Interviewer: How does a binder grip a helical surface that is greasy at one end and acidic at the other? That is the problem this site on a J domain-containing protein from a Verrucomicrobiota bacterium poses.

The target is: MTDFFAGLRMPARPWLDPDAVKDIYVRLSEALHRQAGSQDELAVLNRAYQVLSNPATRVEHLLSLTGAASGTRRIDPVMGEVFGRVANCLREADLLLGEISVQNSALARALQLQRVHGLQGDLDNLVRELAAQEAQRLEALRELDQVWQHQPADAREALAQVALDLTFLQKWQGQIRERLLRMDEMMG

The starting minibinder is: MLEFKEAKKLLKNEAFQRLLKQVNEVLERYQRGGMSEEEAIEELGRLLERFFEENPGLKDLFFDEDIETPEERLSQFVKAVYEIYKAYRRANR

Structure prediction before any mutation:
């Protein structure tokens, strides 16, 4: 079992200062290159940074090191409602992108302009809402980090839920941003 | 590339906003079957021609060439409006 906290010389805890993680990664990467370290060693270091720089994967990794399996993995009702709205917006975006790819007339483009502009506004609003939900989970993570310092068992289940929520929130933001990029490319 | 300050100024311009609403109204009539494609292109052409006669200083922002059909005029207008929206969105992300 690989311990990525040890690989980056970071304490094994739910919350880490992102700048501290980056600074250590840069120093260790430079040292490894200077010593002509193997590509396998660099790959392990890169993987450790990828896992620990992301709060969701960091917490999942932390919990995996404890060896205790949580019994319940449920989507929070708030997250379920958010997912429904994300799914609807992504479906509408995919339909519109499909229409843009096959329609060329000036009138078709004018019609597409109205729909694209409206949908981009909706997607921007949704990204802001997802970011607010993410900020709430990051604040909860900081609070749970305090509990973890003294009573890890008391924080374990809540940390698992926070990591799951963050995973979905990050994924949904990425999917929305990808569609926004494609709309700019297709309309430009 | 249109800058955010220019895009914001245009999007706040009352005459430009009225034009966009009028364009939207024609497009809605077309979508509902209230006019043919050719009728819609001609009506949009008249709206654009009138706007740029009243606002000649804006013409170069939207059009590159002197000789245009109503369809080409609409096409260039749509492209320019999208660039305005794009510039505005990039500053607000």
């Amino acid at each position: 079992m690989t311990d990525f906290f040890a690989g980056l010389r970071m304490p094994a805890r739910p919350w880490l200062d992102p700048d501290a993680v980056k600074d250590i990664y840069v120093r260790l990467s430079e040292a490894l290159h200077r010593q002509a370290g193997s590509q396998d060693e660099l790959a392990v270091l890169n993987r450790a940074y990828q896992v620990l720089s992301n709060p969701a994967t960091r917490v999942e990794h932390l919990l995996s090191l404890t060896g205790a399996a949580s019994g319940t993995r449920r989507i929070d009702p708030v997250m379920g409602e958010v997912f429904g709205r994300v799914a609807n917006c992504l479906r509408e975006a995919d339909l519109l992108l499909g229409e843009i790819s096959v329609q060329n007339s000036a009138l078709a483009r004018a019609l597409q302009l109205q729909r694209v502009h409206g949908l981009q506004g909706d997607l921007d609003n949704l990204v802001r809402e997802l970011a607010a939900q993410e900020a709430q989970r990051l604040e909860a993570l900081r609070e749970l980090d305090q509990v973890w310092q003294h009573q890890p068992a008391d924080a374990r289940e809540a940390l698992a839920q926070v990591a799951l929520d963050l995973t979905f929130l990050q994924k949904w933001q990425g999917q929305i941003r990808e569609r926004l990029l494609r709309m700019d490319e297709m309309m430009g | 590339m249109l800058e955010f300050k220019e895009a914001k100024k245009l999007l706040k311009n009352e005459a430009f906003q009225r034009l966009l609403k009028q364009v939207n109204e024609v497009l809605e009539r077309y979508q509902r079957g209230g006019m043919s494609e050719e009728e819609a292109i001609e009506e949009l052409g008249r709206l654009l021609e009138r706007f740029f006669e009243e606002n000649p200083g804006l013409k170069d922002l939207f059009f590159d060439e002197d000789i245009e059909t109503p369809e080409e005029r609409l096409s260039q207008f749509v492209k320019a409006v999208y660039e305005i929206y794009k510039a505005y969105r990039r500053a607000n992300r």

Designer: Every structure and outcome here is computed, with no assay behind it. The binder's residues run to 93, so higher numbers belong to the target. Binder L27, Y30, L74 and V78 cover the target's nonpolar L107, A110, L111 and L113, while Y82 and R89 reach the polar end: Q120, D124 and D184.

Interviewer: The first candidate swaps E to L at position 71 and K to S at position 79, in helix 5. E71 grazes S105 and A106; K79 grazes G188.

Designer: Predicted affinity falls sharply, and no reliable pose emerges. Such light contacts don't explain it.

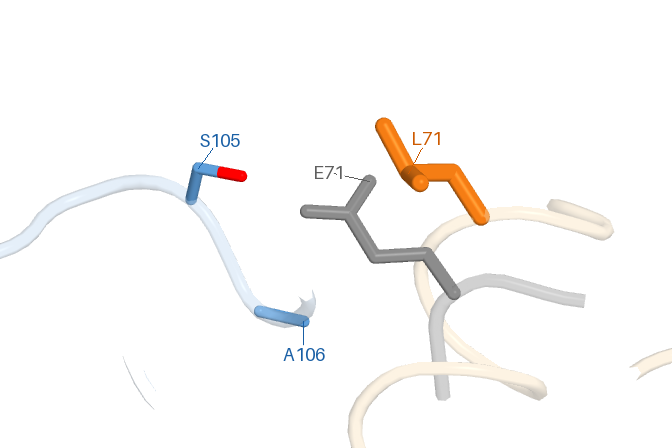
E to L at position 71 near S105 and A106, with the old side chain gray, the new orange and target residues blue. The close-ups each come from a single predicted structure, whose polar contacts are dashed; the text counts only contacts that most of the models share.

Interviewer: What about K to R at position 86 with R to Q at position 89? K86 touches D184; R89 forms salt bridges with D124 and D184.

Designer: It scores far below the baseline, still our starting design. Q89 touches Q120 but loses both bridges, the likely cost, and R86 only skims the target.

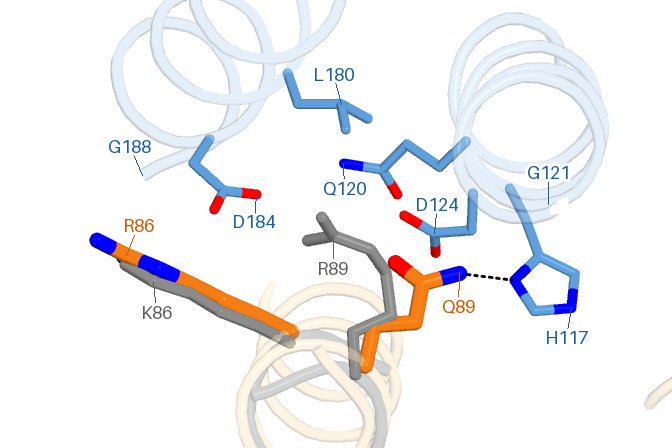
R to Q at position 89 and K to R at position 86, near Q120, D124 and D184.

Interviewer: And Y to E at position 82 with R to E at position 89? Alongside R89's bridges, Y82 lies against L113 and M187 and hydrogen-bonds to Q120 and D184.

Designer: Computed binding goes down steeply, leaving the placement uncertain. The acidic patch probably repels the added carboxylates.

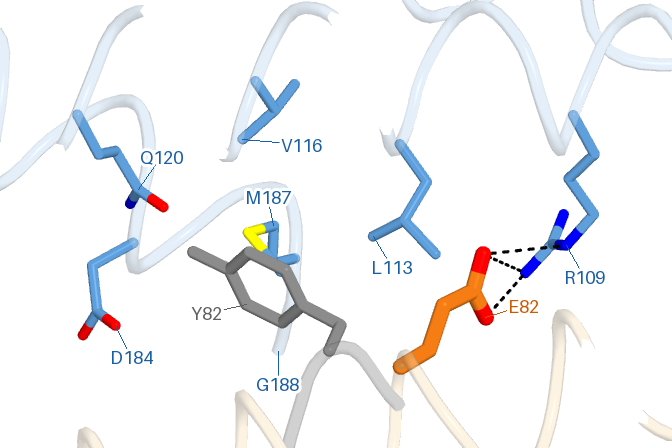
Y to E at position 82, near L113, Q120 and D184.

Interviewer: Take L to K at position 27 and Y to V at position 82. L27, in helix 2, meets A110, L111 and Q114.

Designer: Predicted affinity falls. K27 keeps only L111, and V82 only M187. A charge beside leucine may be costly, but neither swap is isolated.

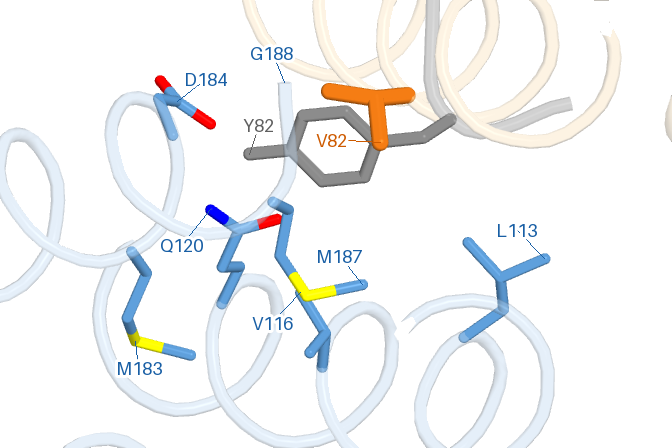
Y to V at position 82, near L113, D184 and M187.

Interviewer: How about E to R at position 83 with K to R at position 86? E83 brushes G188, and K86 rests on D184.

Designer: Predicted affinity rises, making this the baseline. Neither arginine makes firm contact, but Y82 gains packing against Q120 and G188, and Y85 a hydrogen bond to Q114. Extra positive charge plausibly suits the acidic neighborhood.

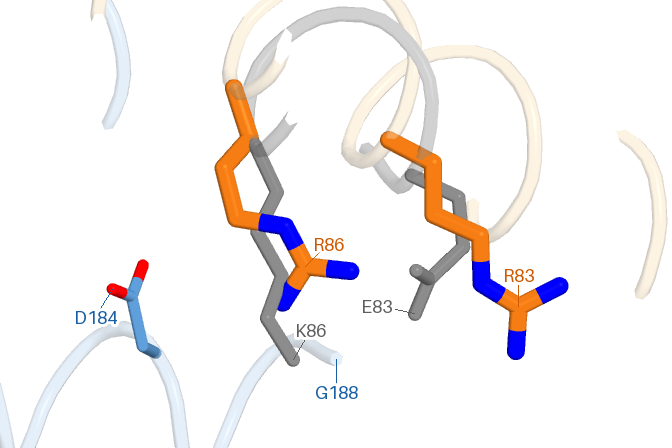
K to R at position 86 and E to R at position 83, near D184 and G188.

Interviewer: From there, Y to D at position 30 and E to L at position 71? Y30 covers L107 and L111; E71 skims A106.

Designer: The pair is expected to hurt badly and yields no dependable pose. Aspartate is probably a poor cover for leucines.

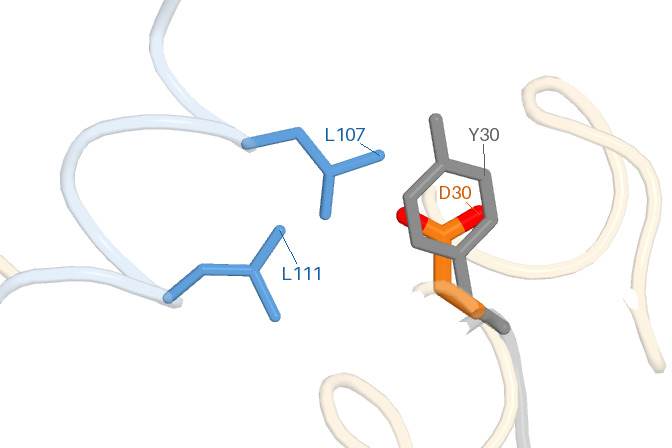
Y to D at position 30, laid onto the earlier pose beside L107 and L111.

Interviewer: At those same contacts, what about Y to L at position 30 and E to P at position 71?

Designer: It scores far below the baseline, again without a trustworthy pose. Leucine stays greasy but is smaller, and proline may disturb helix 5.

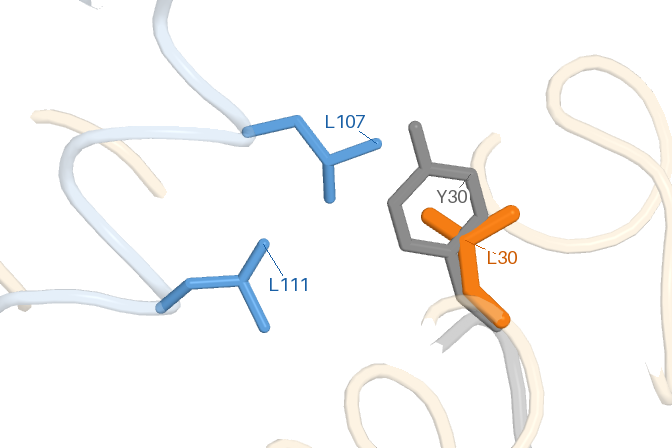
Y to L at position 30, laid onto the earlier pose beside L107 and L111.

Interviewer: Next, Q to T at position 31 and Y to R at position 85. Q31 touches L111; Y85 meets L113, Q114 and H117.

Designer: Computed binding is about level, so the baseline stays. T31 eases off L111, R85 keeps H117, and Y82's hydrogen bonds move to the target's backbone. Arginine's long side chain may partly replace the ring.

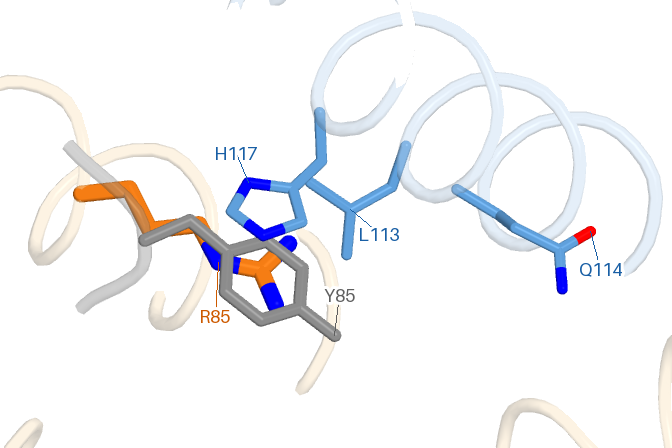
Y to R at position 85, near L113, Q114 and H117.

Interviewer: And A to N at position 40 with E to Y at position 71? A40, in helix 3, sits against L107, and E71 near A106.

Designer: Predicted affinity falls a long way. Y71 gains a hydrogen bond to A106's backbone, but N40 hardly reaches L107. A polar amide may suit that leucine poorly, or losing E71 may matter.

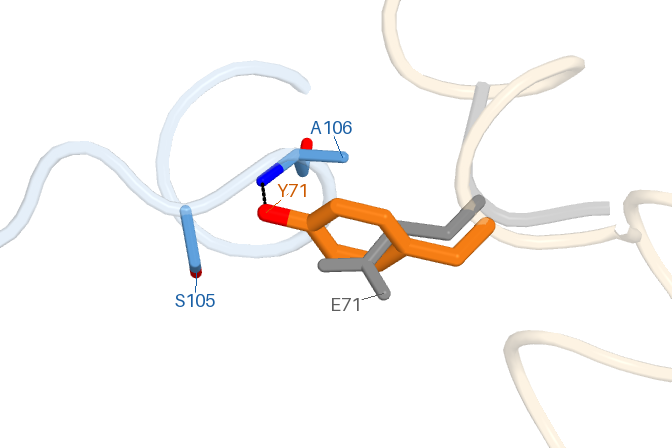
E to Y at position 71, near S105 and A106.

Interviewer: What of E to D at position 37 and Y to E at position 85? E37 leans on L107, and Y85 on L113 and H117.

Designer: They are expected to reduce affinity greatly. D37 retains L107, whereas E85 only grazes its neighbors, and R93 loses a salt bridge to D124. The acid at 85 seems the likelier cause.

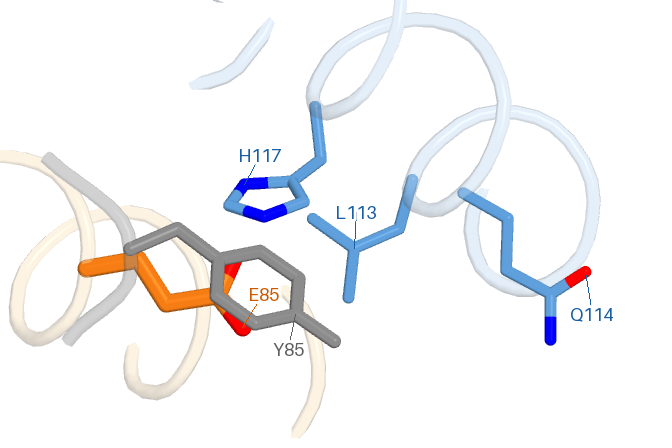
Y to E at position 85, near L113, Q114 and H117.

Interviewer: Consider L to Y at position 27 and Q to I at position 31. Both old residues touch L111, and L27 also A110.

Designer: Computed binding goes down sharply. Y27 loses A110, I31 has no lasting contact, and Y30 comes off L107. The bulkier ring may unsettle this packing.

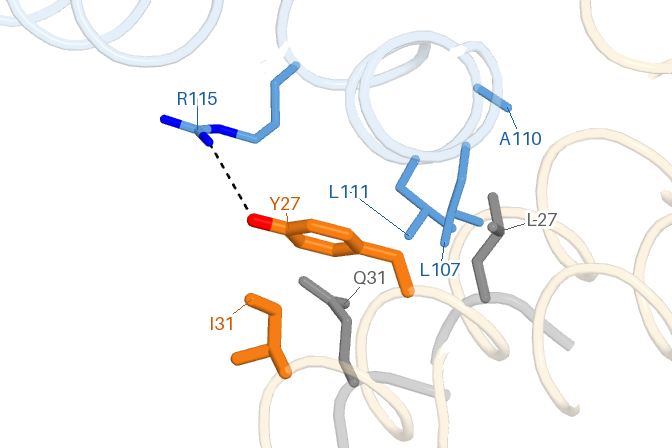
L to Y at position 27 and Q to I at position 31, near L107, A110 and L111.

Interviewer: Then T to S at position 69 and S to D at position 75? T69, in a loop, has no regular partner; S75 brushes A106.

Designer: This candidate scores below the baseline. D75 packs against A106 and forms a salt bridge with R109, while N92's backbone loses a hydrogen bond to R128. The contacts give no clear explanation.

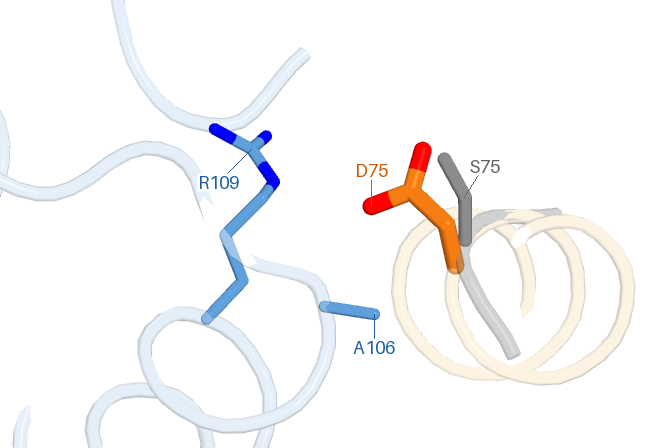
S to D at position 75, near A106 and R109.

Interviewer: How about K to R at position 79 and Y to A at position 82? K79 skims M187; Y82 meets L113, Q120, D184, M187 and G188.

Designer: Predicted affinity is roughly unchanged, and neither swap is kept. A82 retains only M187, and R79 finds no stable partner. New contacts, N24 with Q114 and R86 with D184, may compensate.

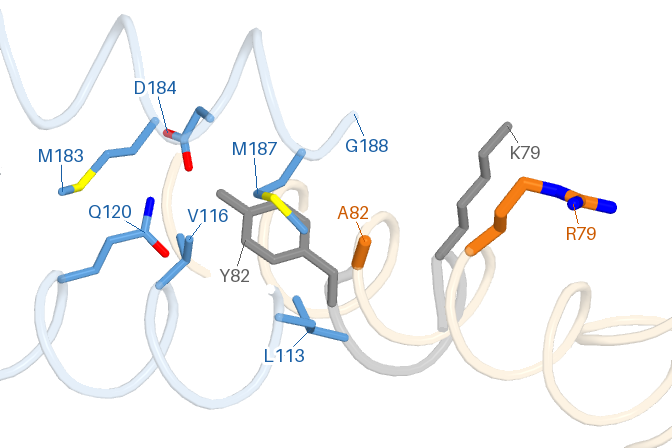
Y to A at position 82 and K to R at position 79, near L113, D184 and M187.

Interviewer: And V to F at position 78 with Y to E at position 82? V78 rests on R109 and A110, a turn from Y82's broad contact.

Designer: It scores far below the baseline. E82 pairs with R109, but F78 keeps only A110, and L74 leaves A106 and L107. Crowding by phenylalanine or an acid near D184 could be responsible.

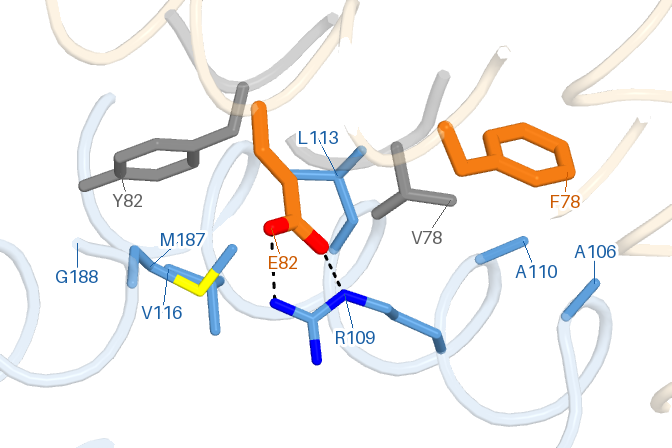
Y to E at position 82 and V to F at position 78, near R109, A110 and L113.

Interviewer: What about L to W at position 27 and Y to R at position 82? L27 covers A110 and L111; Y82 bonds to Q120 and D184.

Designer: Predicted affinity falls steeply, with no convincing pose. Tryptophan may be too large, or arginine unwelcome beside L113.

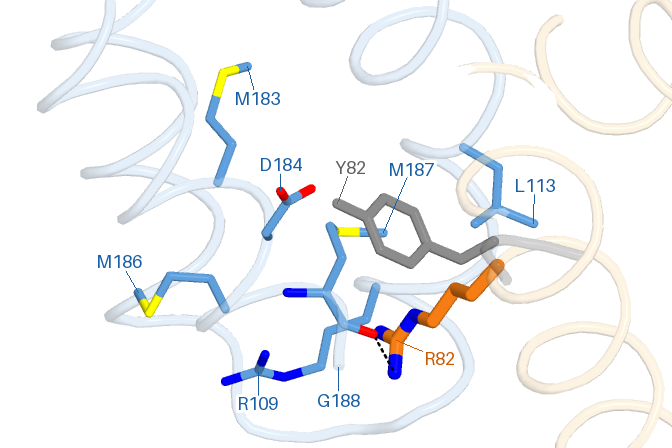
Y to R at position 82, near R109, L113 and D184.

Interviewer: Now K to R at position 79 and R to L at position 90? K79 lightly touches M187, and R90 grazes D184.

Designer: Computed binding goes up, and this becomes the baseline. R79 rests against G188 and hydrogen-bonds to its backbone, L90 makes no persistent contact, and R89 adds packing against D124. Arginine's reach may help, though the credit cannot be divided.

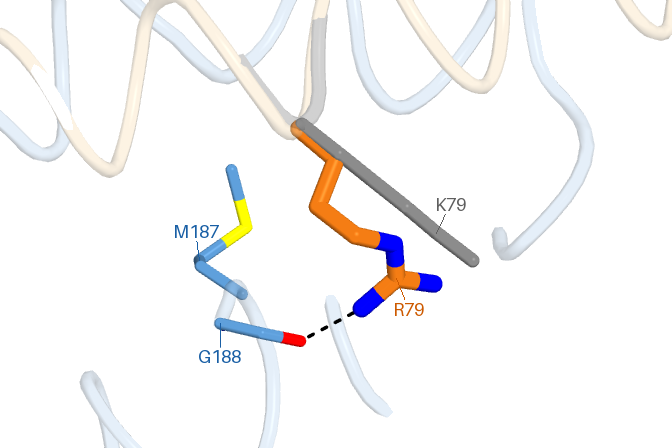
K to R at position 79, near M187 and G188.

Interviewer: Which design comes out best overall?

Designer: That one, which scores above the start with a confidently predicted interface. It carries K to R at position 79, E to R at position 83, K to R at position 86 and R to L at position 90.

Its sequence is: MLEFKEAKKLLKNEAFQRLLKQVNEVLERYQRGGMSEEEAIEELGRLLERFFEENPGLKDLFFDEDIETPEERLSQFVRAVYRIYRAYRLANR

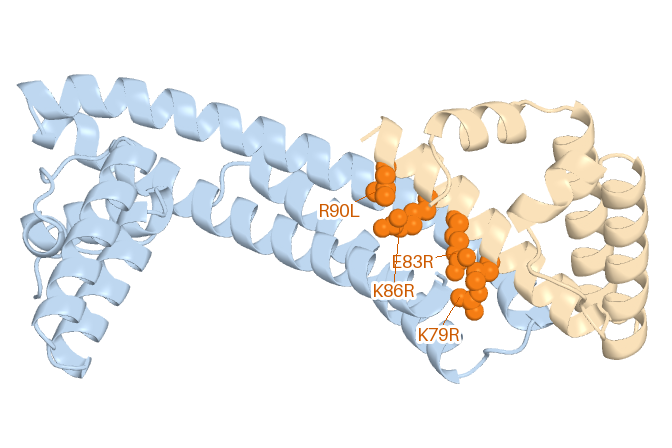
The final complex, with the target pale blue, the binder pale orange and side chains changed from the start as orange spheres.

Interviewer: So what does this target want from a binder?

Designer: At the greasy end, the predictions favor keeping the close nonpolar fit of L27, Y30, A40, L74 and V78. At the acidic end they favor positive charge: R89 bridging D124 and D184, supported by R86 and R93, with R79 reaching G188. Between them, Y82 and Y85 combine packing with hydrogen bonds, though candidates with alanine at 82 or arginine at 85 hold level.

The predictions argue against acids at 30, 82, 85 or 89, large rings at 27 or 78, and replacing E71 despite its faint contact. Because the swaps all come in pairs, each single-position lesson remains an inference.